Client: The target is KstR2, an HTH-type transcriptional repressor from Actinomycetota: MDRVAGQVNSRRGELLELAAAMFAERGLRATTVRDIADGAGILSGSLYHHFASKEEMVDELLRGFLDWLFARYRDIVDSTANPLERLQGLFMASFEAIEHHHAQVVIYQDEAQRLASQPRFSYIEDRNKQQRKMWVDVLNQGIEEGYFRPDLDVDLVYRFIRDTTWVSVRWYRPGGPLTAQQVGQQYLAIVLGGITKEGV

The starting design is an 84-residue minibinder: GFRALSEEELQLLSMLIDDASGILEYLQDNEGFEPDLDDLREIIRRINDFVERRRGREVTDDDIDAFIRDLEAFLRRRAAERAQ

Co-folded model of the target and the binder:
């Protein structure tokens, strides 16, 4: 008796993972449904039994990644006692994403702004606003509670963190001599050196 | 203690980190370079040193170009060493 329900479910997931890798490597617009089917060793018609379109594949990949990322962010902001620990946690969770959802991060960085103008992907803008709010709230709490310098331009600090964190995906490759956690620790030292009060 | 970074210094840091990321991306794509922790620490040290030396003064495009050329030359040497 063969109970491989998990394997049946994982075929769709395997196709999606392959698609993610191809989208990240070649670009979303340059990757066709036929390219994905060829890479999987199946006919294009067989791929269409799993997914209605390339847009559905991308939508599922990005929603899944963002849901995962924001669940991690929410756990951190809800579970940690002080703002310094929460900032560090948010920062390191972003590098966890770069390590374990690398393809989705690449796709997001390359395509999200263009996709966000389409109704199907309008959630991207909502997530961008949600992200900014979470980080700014932690920074403001840190100022209020004496962990961070009171003269910070919180919006500027957030933009610095966002830009320096996610730009790492351009060069960072999982499986080499560096882990994303190691990269994150080096960049975090820059951020903390610039914003913490002496003696914290 | 450590001095706070101004808006201009944060913007400069952001730009230099972006430029360094571009150099690394190029070397990985074209030469297979995989930076290790020592390489990353040295990149960060050079960027911090550049910003610290120029606190309170204007940073020119020529200053930035020279720094980026030196950083790129360093990383190319590391890449060549790893290719051996």
């Amino acid at each position: 008796m063969d109970r491989v329900a998990g394997q049946v479910n994982s075929r769709r997931g395997e196709l999606l993972e392959l698609a993610a890798a191809m989208f990240a490597e070649r670009g979303l617009r340059a990757t066709t449904v036929r390219d994905i089917a060829d890479g999987a060793g199946i006919l294009s018609g067989s791929l269409y039994h799993h997914f209605a379109s390339k847009e559905e594949m991308v939508d599922e990949l990005l929603r899944g990644f963002l849901d995962w990322l924001f669940a991690r962010y929410r756990d951190i902001v809800d579970s940690t006692a002080n703002p310094l620990e929460r900032l560090q946690g948010l920062f390191m969770a972003s590098f966890e994403a770069i390590e374990h959802h690398h393809a989705q991060v690449v796709i997001y960085q390359d395509e999200a702004q263009r996709l966000a103008s389409q109704p199907r992907f309008s959630y991207i803008e909502d997530r961008n606003k949600q992200q900014r709010k979470m980080w700014v709230d932690v920074l403001n709490q840190g100022i209020e509670e004496g962990y961070f310098r009171p003269d910070l331009d919180v919006d500027l600090v957030y933009r610095f963190i966002r830009d320096t964190t996610w730009v790492s995906v351009r060069w960072y490759r999982p499986g080499g001599p560096l882990t994303a956690q190691q990269v994150g620790q080096q960049y975090l030292a820059i951020v903390l050196g610039g914003i913490t009060k002496e003696g914290v | 203690g450590f001095r706070a970074l101004s808006e201009e210094e944060l913007q400069l840091l952001s730009m230099l980190i972006d430029d360094a990321s571009g150099i690394l991306e190029y070397l990985q794509d074209n030469e297979g370079f995989e930076p290790d922790l020592d390489d990353l620490r040295e990149i960060i040290r050079r960027i911090n040193d550049f910003v610290e030396r120029r606190r309170g003064r204007e940073v020119t495009d020529d200053d930035i170009d020279a720094f980026i050329r030196d950083l790129e030359a360093f990383l190319r040497r590391r890449a060549a060493e790893r290719a051996q």

Where do they meet?

Consultant: The binder's first helix runs along target Leu156, Phe160, Val167 and Trp171, with Arg170 and Arg173 nearby. The following loop and second helix cover target Pro177, Leu178, Gln186, Tyr187 and Ile190, while the N-terminal loop lies near target Arg149 and Gly194. All structures and binding changes here are computed, not measured.

Client: Each step builds on the best design so far. Is P35F likely to strengthen binding?

Consultant: No, it probably weakens it. Binder Pro35, in the loop before the second helix, nestles against target Trp171 and Leu178. Phenylalanine only grazes Pro177 and Leu178, and binder Asp36 and Leu40 lose their respective contacts with those residues. The compact, rigid proline may shape this loop to fit, and it stays.

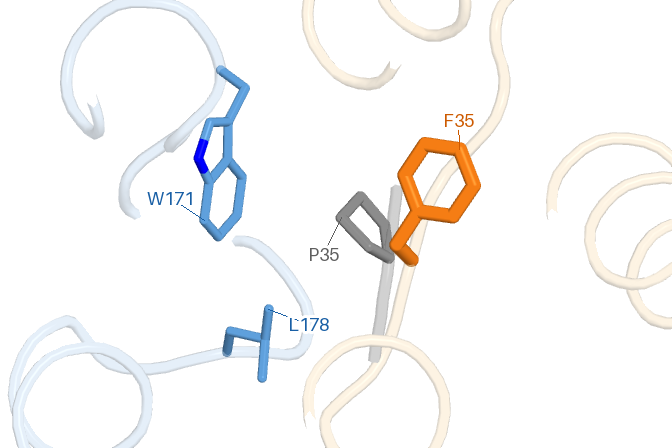
P35F beside target Trp171 and Leu178, with the old side chain gray, the new one orange and target residues blue. Dashes in these pictures mark polar contacts in a single prediction; the text follows the consensus of the predictions, so the two can differ.

Client: Is binding impaired by S14Q?

Consultant: No, it's predicted to be preserved. On the first helix, glutamine keeps serine's contact with target Phe160 and also reaches Asp163, but binder Asp18 loses its salt bridge to target Arg170. Gain and loss may cancel, and the edit is not kept.

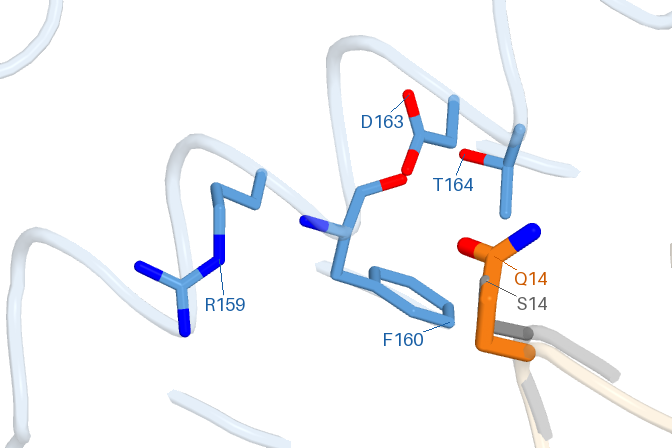
S14Q with target Phe160, Asp163 and Thr164.

Client: What verdict would you give I44T for binding the target?

Consultant: Unfavourable; predicted binding goes down. Binder Ile44, on the second helix, rests against target Tyr187 and Ile190. Threonine keeps Ile190 and hydrogen-bonds to Gln186, but gives up Tyr187, while binder Leu37 parts from Gln186. A polar bond seems a poor trade for hydrophobic coverage here, so isoleucine stays.

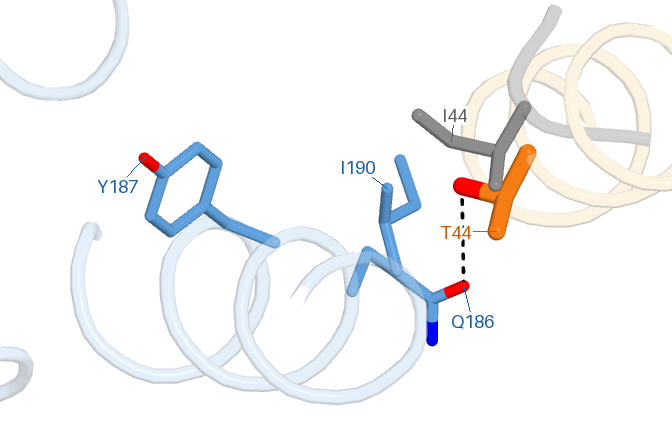
I44T with target Gln186, Tyr187 and Ile190.

Client: Are S14L and R41D together likely to strengthen binding?

Consultant: No, they probably weaken it greatly, and both are dropped. Binder Leu14 keeps target Phe160 and adds Asp163. On the second helix, Asp41 hydrogen-bonds to target Gln186, which arginine hardly reached. These contacts don't explain the loss. A greasy side chain beside an acid could be costly, as could the charge reversal, but this step cannot separate them.

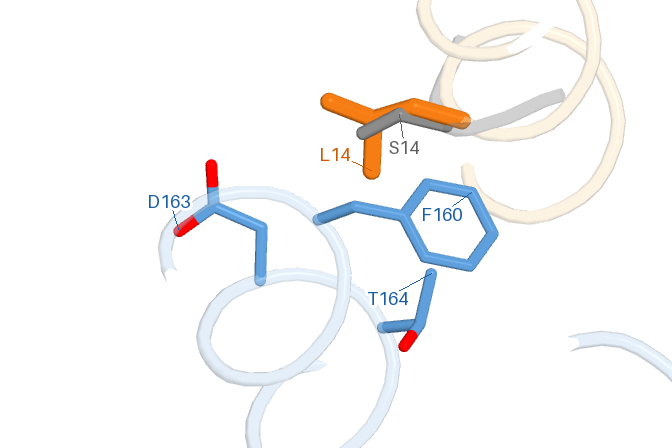
S14L with target Phe160, Asp163 and Thr164.

Client: Is binding impaired by A4D with D63E?

Consultant: No, it's expected to hold about level. In the N-terminal loop, Ala4 only brushes target Arg149 and Gly194, whereas aspartate forms a salt bridge with Arg149. Binder Phe2 gains target Leu87, Phe148 and Leu152, but binder Leu5 loses Gly194. Position 63, on the third helix, makes no lasting target contact either way. The new contacts bring no clear benefit, so neither edit is kept.

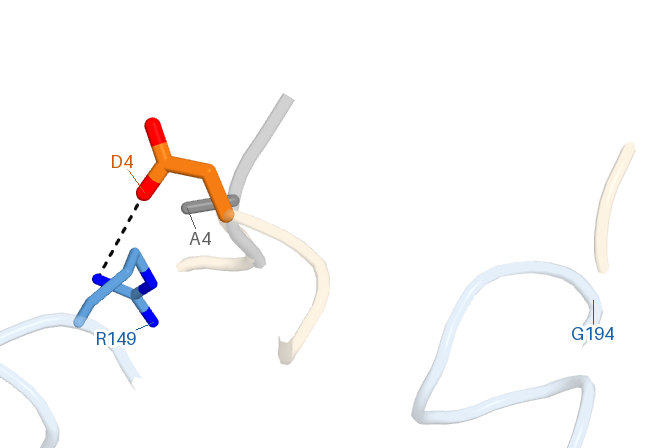
A4D with target Arg149 and Gly194.

Client: What is your verdict on S21V with E34Y?

Consultant: Unfavourable; modelled binding falls. On the first helix, Val21 adds target Arg170 and Trp171 to serine's contact with Val167. In the loop, Glu34 touches target Pro177, while tyrosine also reaches Trp171, Arg173 and Leu178 and hydrogen-bonds to the Arg173 backbone. However, binder Asp29 loses its salt bridge to Arg173, and binder Asp36 leaves Pro177. The added bulk may unsettle its neighbours, though neither edit can be blamed alone. Both are set aside.

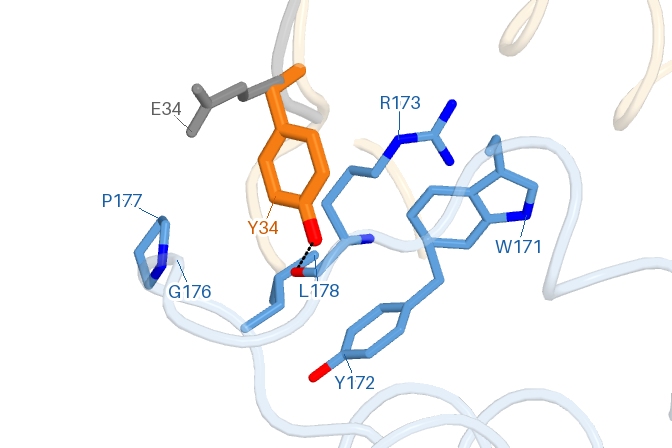
E34Y with target Trp171, Arg173, Pro177 and Leu178.

Client: Is D36T likely to strengthen binding?

Consultant: No, it's probably neutral. Binder Asp36, just before the second helix, lies against target Pro177; threonine merely skims Leu178. Binder Glu25 gains target Trp171, while binder Glu34 loses Pro177 and Leu40 loses Leu178. This looks like a tolerated rearrangement, and the starting sequence remains the best design so far.

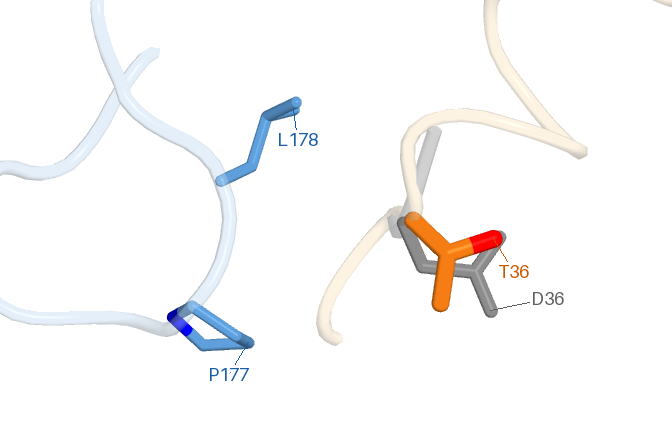
D36T with target Pro177 and Leu178.

Client: Is binding impaired by A4Q with L40K?

Consultant: Yes, severely in the prediction, and both are discarded. The variant cannot be placed reliably on the target, so its contacts are unknown. Beforehand, binder Ala4 is peripheral, while Leu40 on the second helix sits among target Trp171, Leu178, Val183 and Gln186. Putting a charge into that largely hydrophobic patch is the likelier cause, though the edits aren't tested separately.

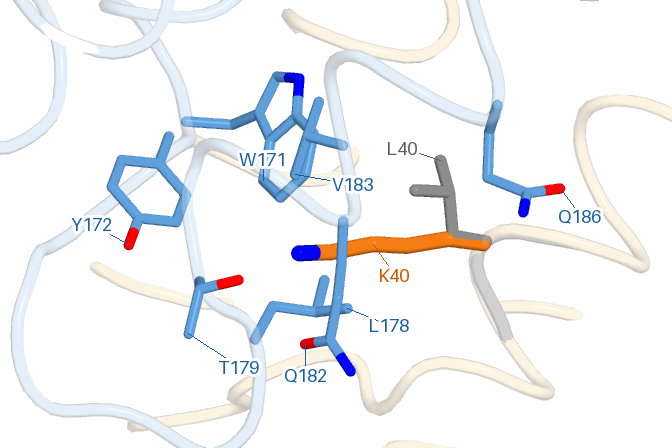
L40K laid onto the earlier design's pose, with target Trp171, Leu178, Val183 and Gln186.

Client: What verdict would you give A4N with L10F?

Consultant: Favourable; predicted binding goes up. Binder Leu10, on the first helix, touches target Leu156 and Phe160. Phenylalanine keeps both and extends to Val157 and Gly194, plausibly filling a hydrophobic hollow more completely. Binder Asn4 also settles against target Arg149, which alanine scarcely met. Either edit could contribute, and both go forward in the new best design so far.

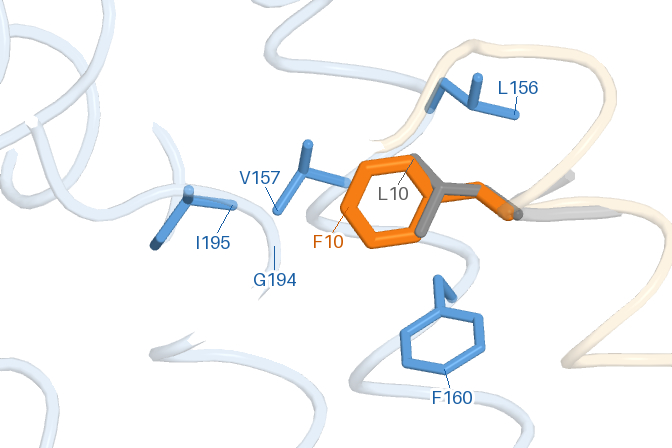
L10F with target Leu156, Val157, Phe160 and Gly194.

Client: On that design, is D36I likely to strengthen binding?

Consultant: No, it probably weakens it sharply, so Asp36 stays against target Pro177. No trustworthy pose emerges to explain why. Threonine also lacks that contact and is also beta-branched, yet is tolerated in the starting design, so neither feature seems sufficient. Perhaps this loop position needs a polar group, which can face water or cap the next helix.

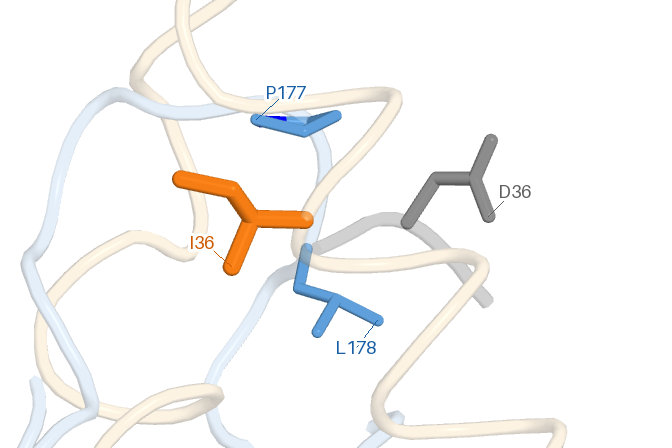
D36I laid onto the earlier design's pose, with target Pro177 and Leu178.

Client: Is binding impaired by F10V?

Consultant: Yes, it's predicted to be impaired. Valine still touches target Leu156 and Phe160 but falls short of Val157 and Gly194. Binder Asn4 is unchanged, so position 10 matters in itself, and hydrophobicity without reach appears insufficient. Phenylalanine stays.

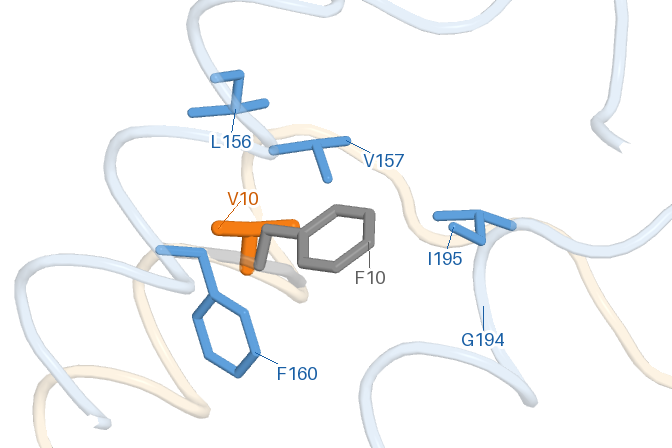
F10V with target Leu156, Val157, Phe160 and Gly194.

Client: How would you judge Q28L?

Consultant: Neutral; computed binding is about flat. Binder Gln28, late in the first helix, leans on target Trp171 and hydrogen-bonds to its backbone. Leucine gives up that bond but touches both Trp171 and Arg173, while binder Asp29 loses its salt bridge to Arg173. Nonpolar contact may offset the polar losses. The edit isn't carried forward.

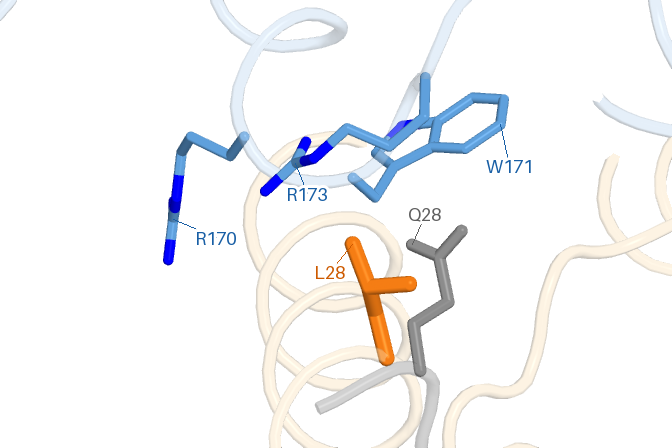
Q28L with target Arg170, Trp171 and Arg173.

Client: Is F10Q likely to strengthen binding?

Consultant: No, it probably weakens it. Glutamine retains only target Leu156, losing Val157, Phe160 and Gly194. A flexible polar amide seems a poor substitute for a broad ring on this greasy surface, so binder Phe10 remains.

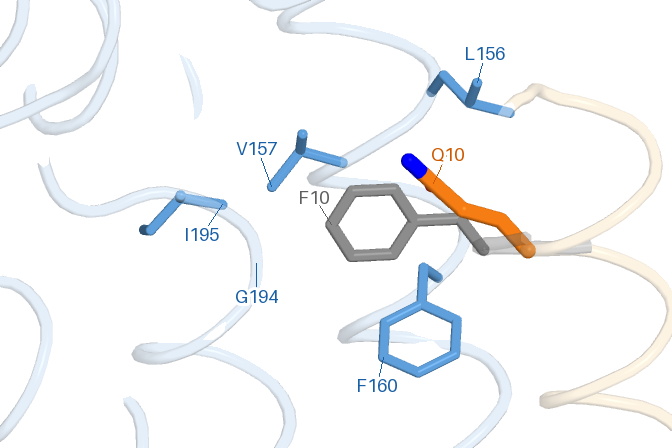
F10Q with target Leu156, Val157, Phe160 and Gly194.

Client: Is binding impaired by F10V combined with L13D?

Consultant: Yes, the predicted loss is large, and neither is kept. Val10 again misses target Val157 and Gly194, and binder Asn4 loses target Arg149. On the first helix, Asp13 still touches target Phe160 as leucine did, but now sets a charge against the ring. Since F10V alone costs less, L13D appears to add harm, even though its contact survives.

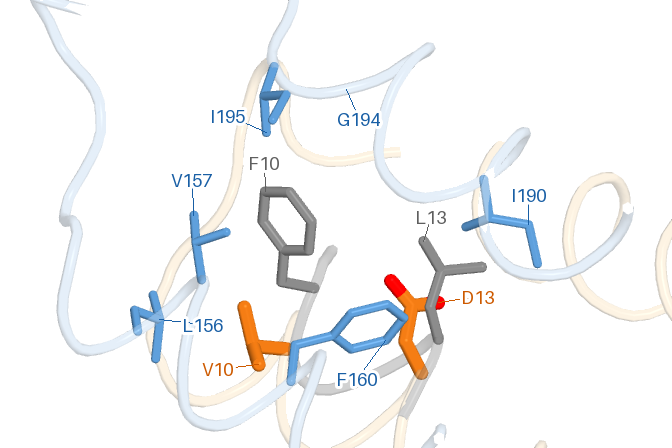
F10V and L13D with target Leu156, Val157, Phe160 and Gly194.

Client: What verdict would you give F2L?

Consultant: Favourable; modelled binding rises, and the edit is kept. In the N-terminal loop, Phe2 lies against target Ile190 and shares a backbone hydrogen bond with Gly194. Leucine only grazes Gly193 and Gly194, but binder Arg3 now hydrogen-bonds to the backbone of target Thr196, and the backbone of binder Asn4 pairs with that of Gly193. The smaller side chain may let its neighbours settle closer.

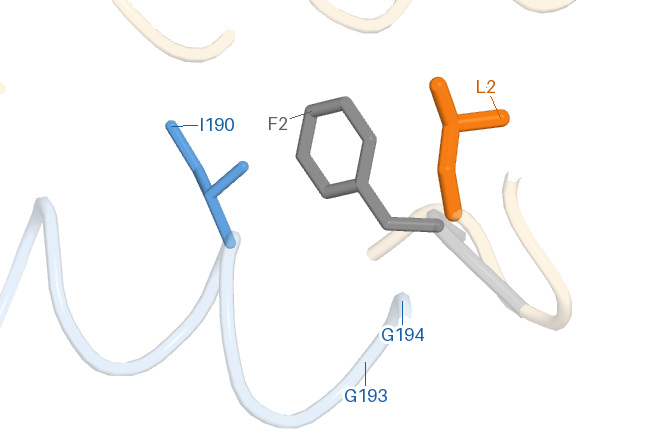
F2L with target Ile190, Gly193 and Gly194.

Client: Which design is best overall?

Consultant: The one carrying F2L, A4N and L10F, predicted to bind far better than the start, with a confidently modelled interface: GLRNLSEEEFQLLSMLIDDASGILEYLQDNEGFEPDLDDLREIIRRINDFVERRRGREVTDDDIDAFIRDLEAFLRRRAAERAQ

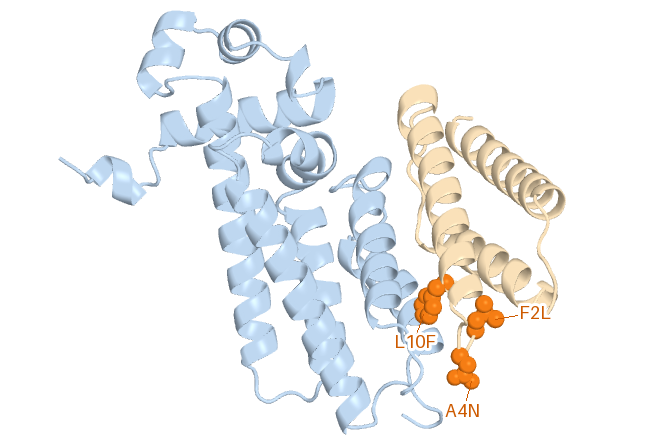
The final complex, with the target pale blue, the binder pale orange and the side chains from F2L, A4N and L10F as orange spheres.

Client: So what does this target want from a binder?

Consultant: The predictions favour hydrophobic coverage by the first two helices. On the first, that means a large aromatic at binder position 10, spanning target Leu156, Val157, Phe160 and Gly194, with Leu13 and the untested Ile17 beside Phe160. On the second, it means aliphatic Leu40 against target Trp171, Leu178 and Val183, and Ile44 against Tyr187 and Ile190.

In the binder's loops, they favour proline at 35, a polar residue at 36, and leucine over phenylalanine at 2, with Arg3 and Asn4 hydrogen-bonding to the target backbone. Positions 14 and 28 tolerate some change without gain.

They argue against small or polar residues at 10, threonine at 44, isoleucine at 36, and probably charges at 13 or 40. The pairs S14L with R41D and S21V with E34Y are also best avoided: both make new contacts, yet predicted binding falls.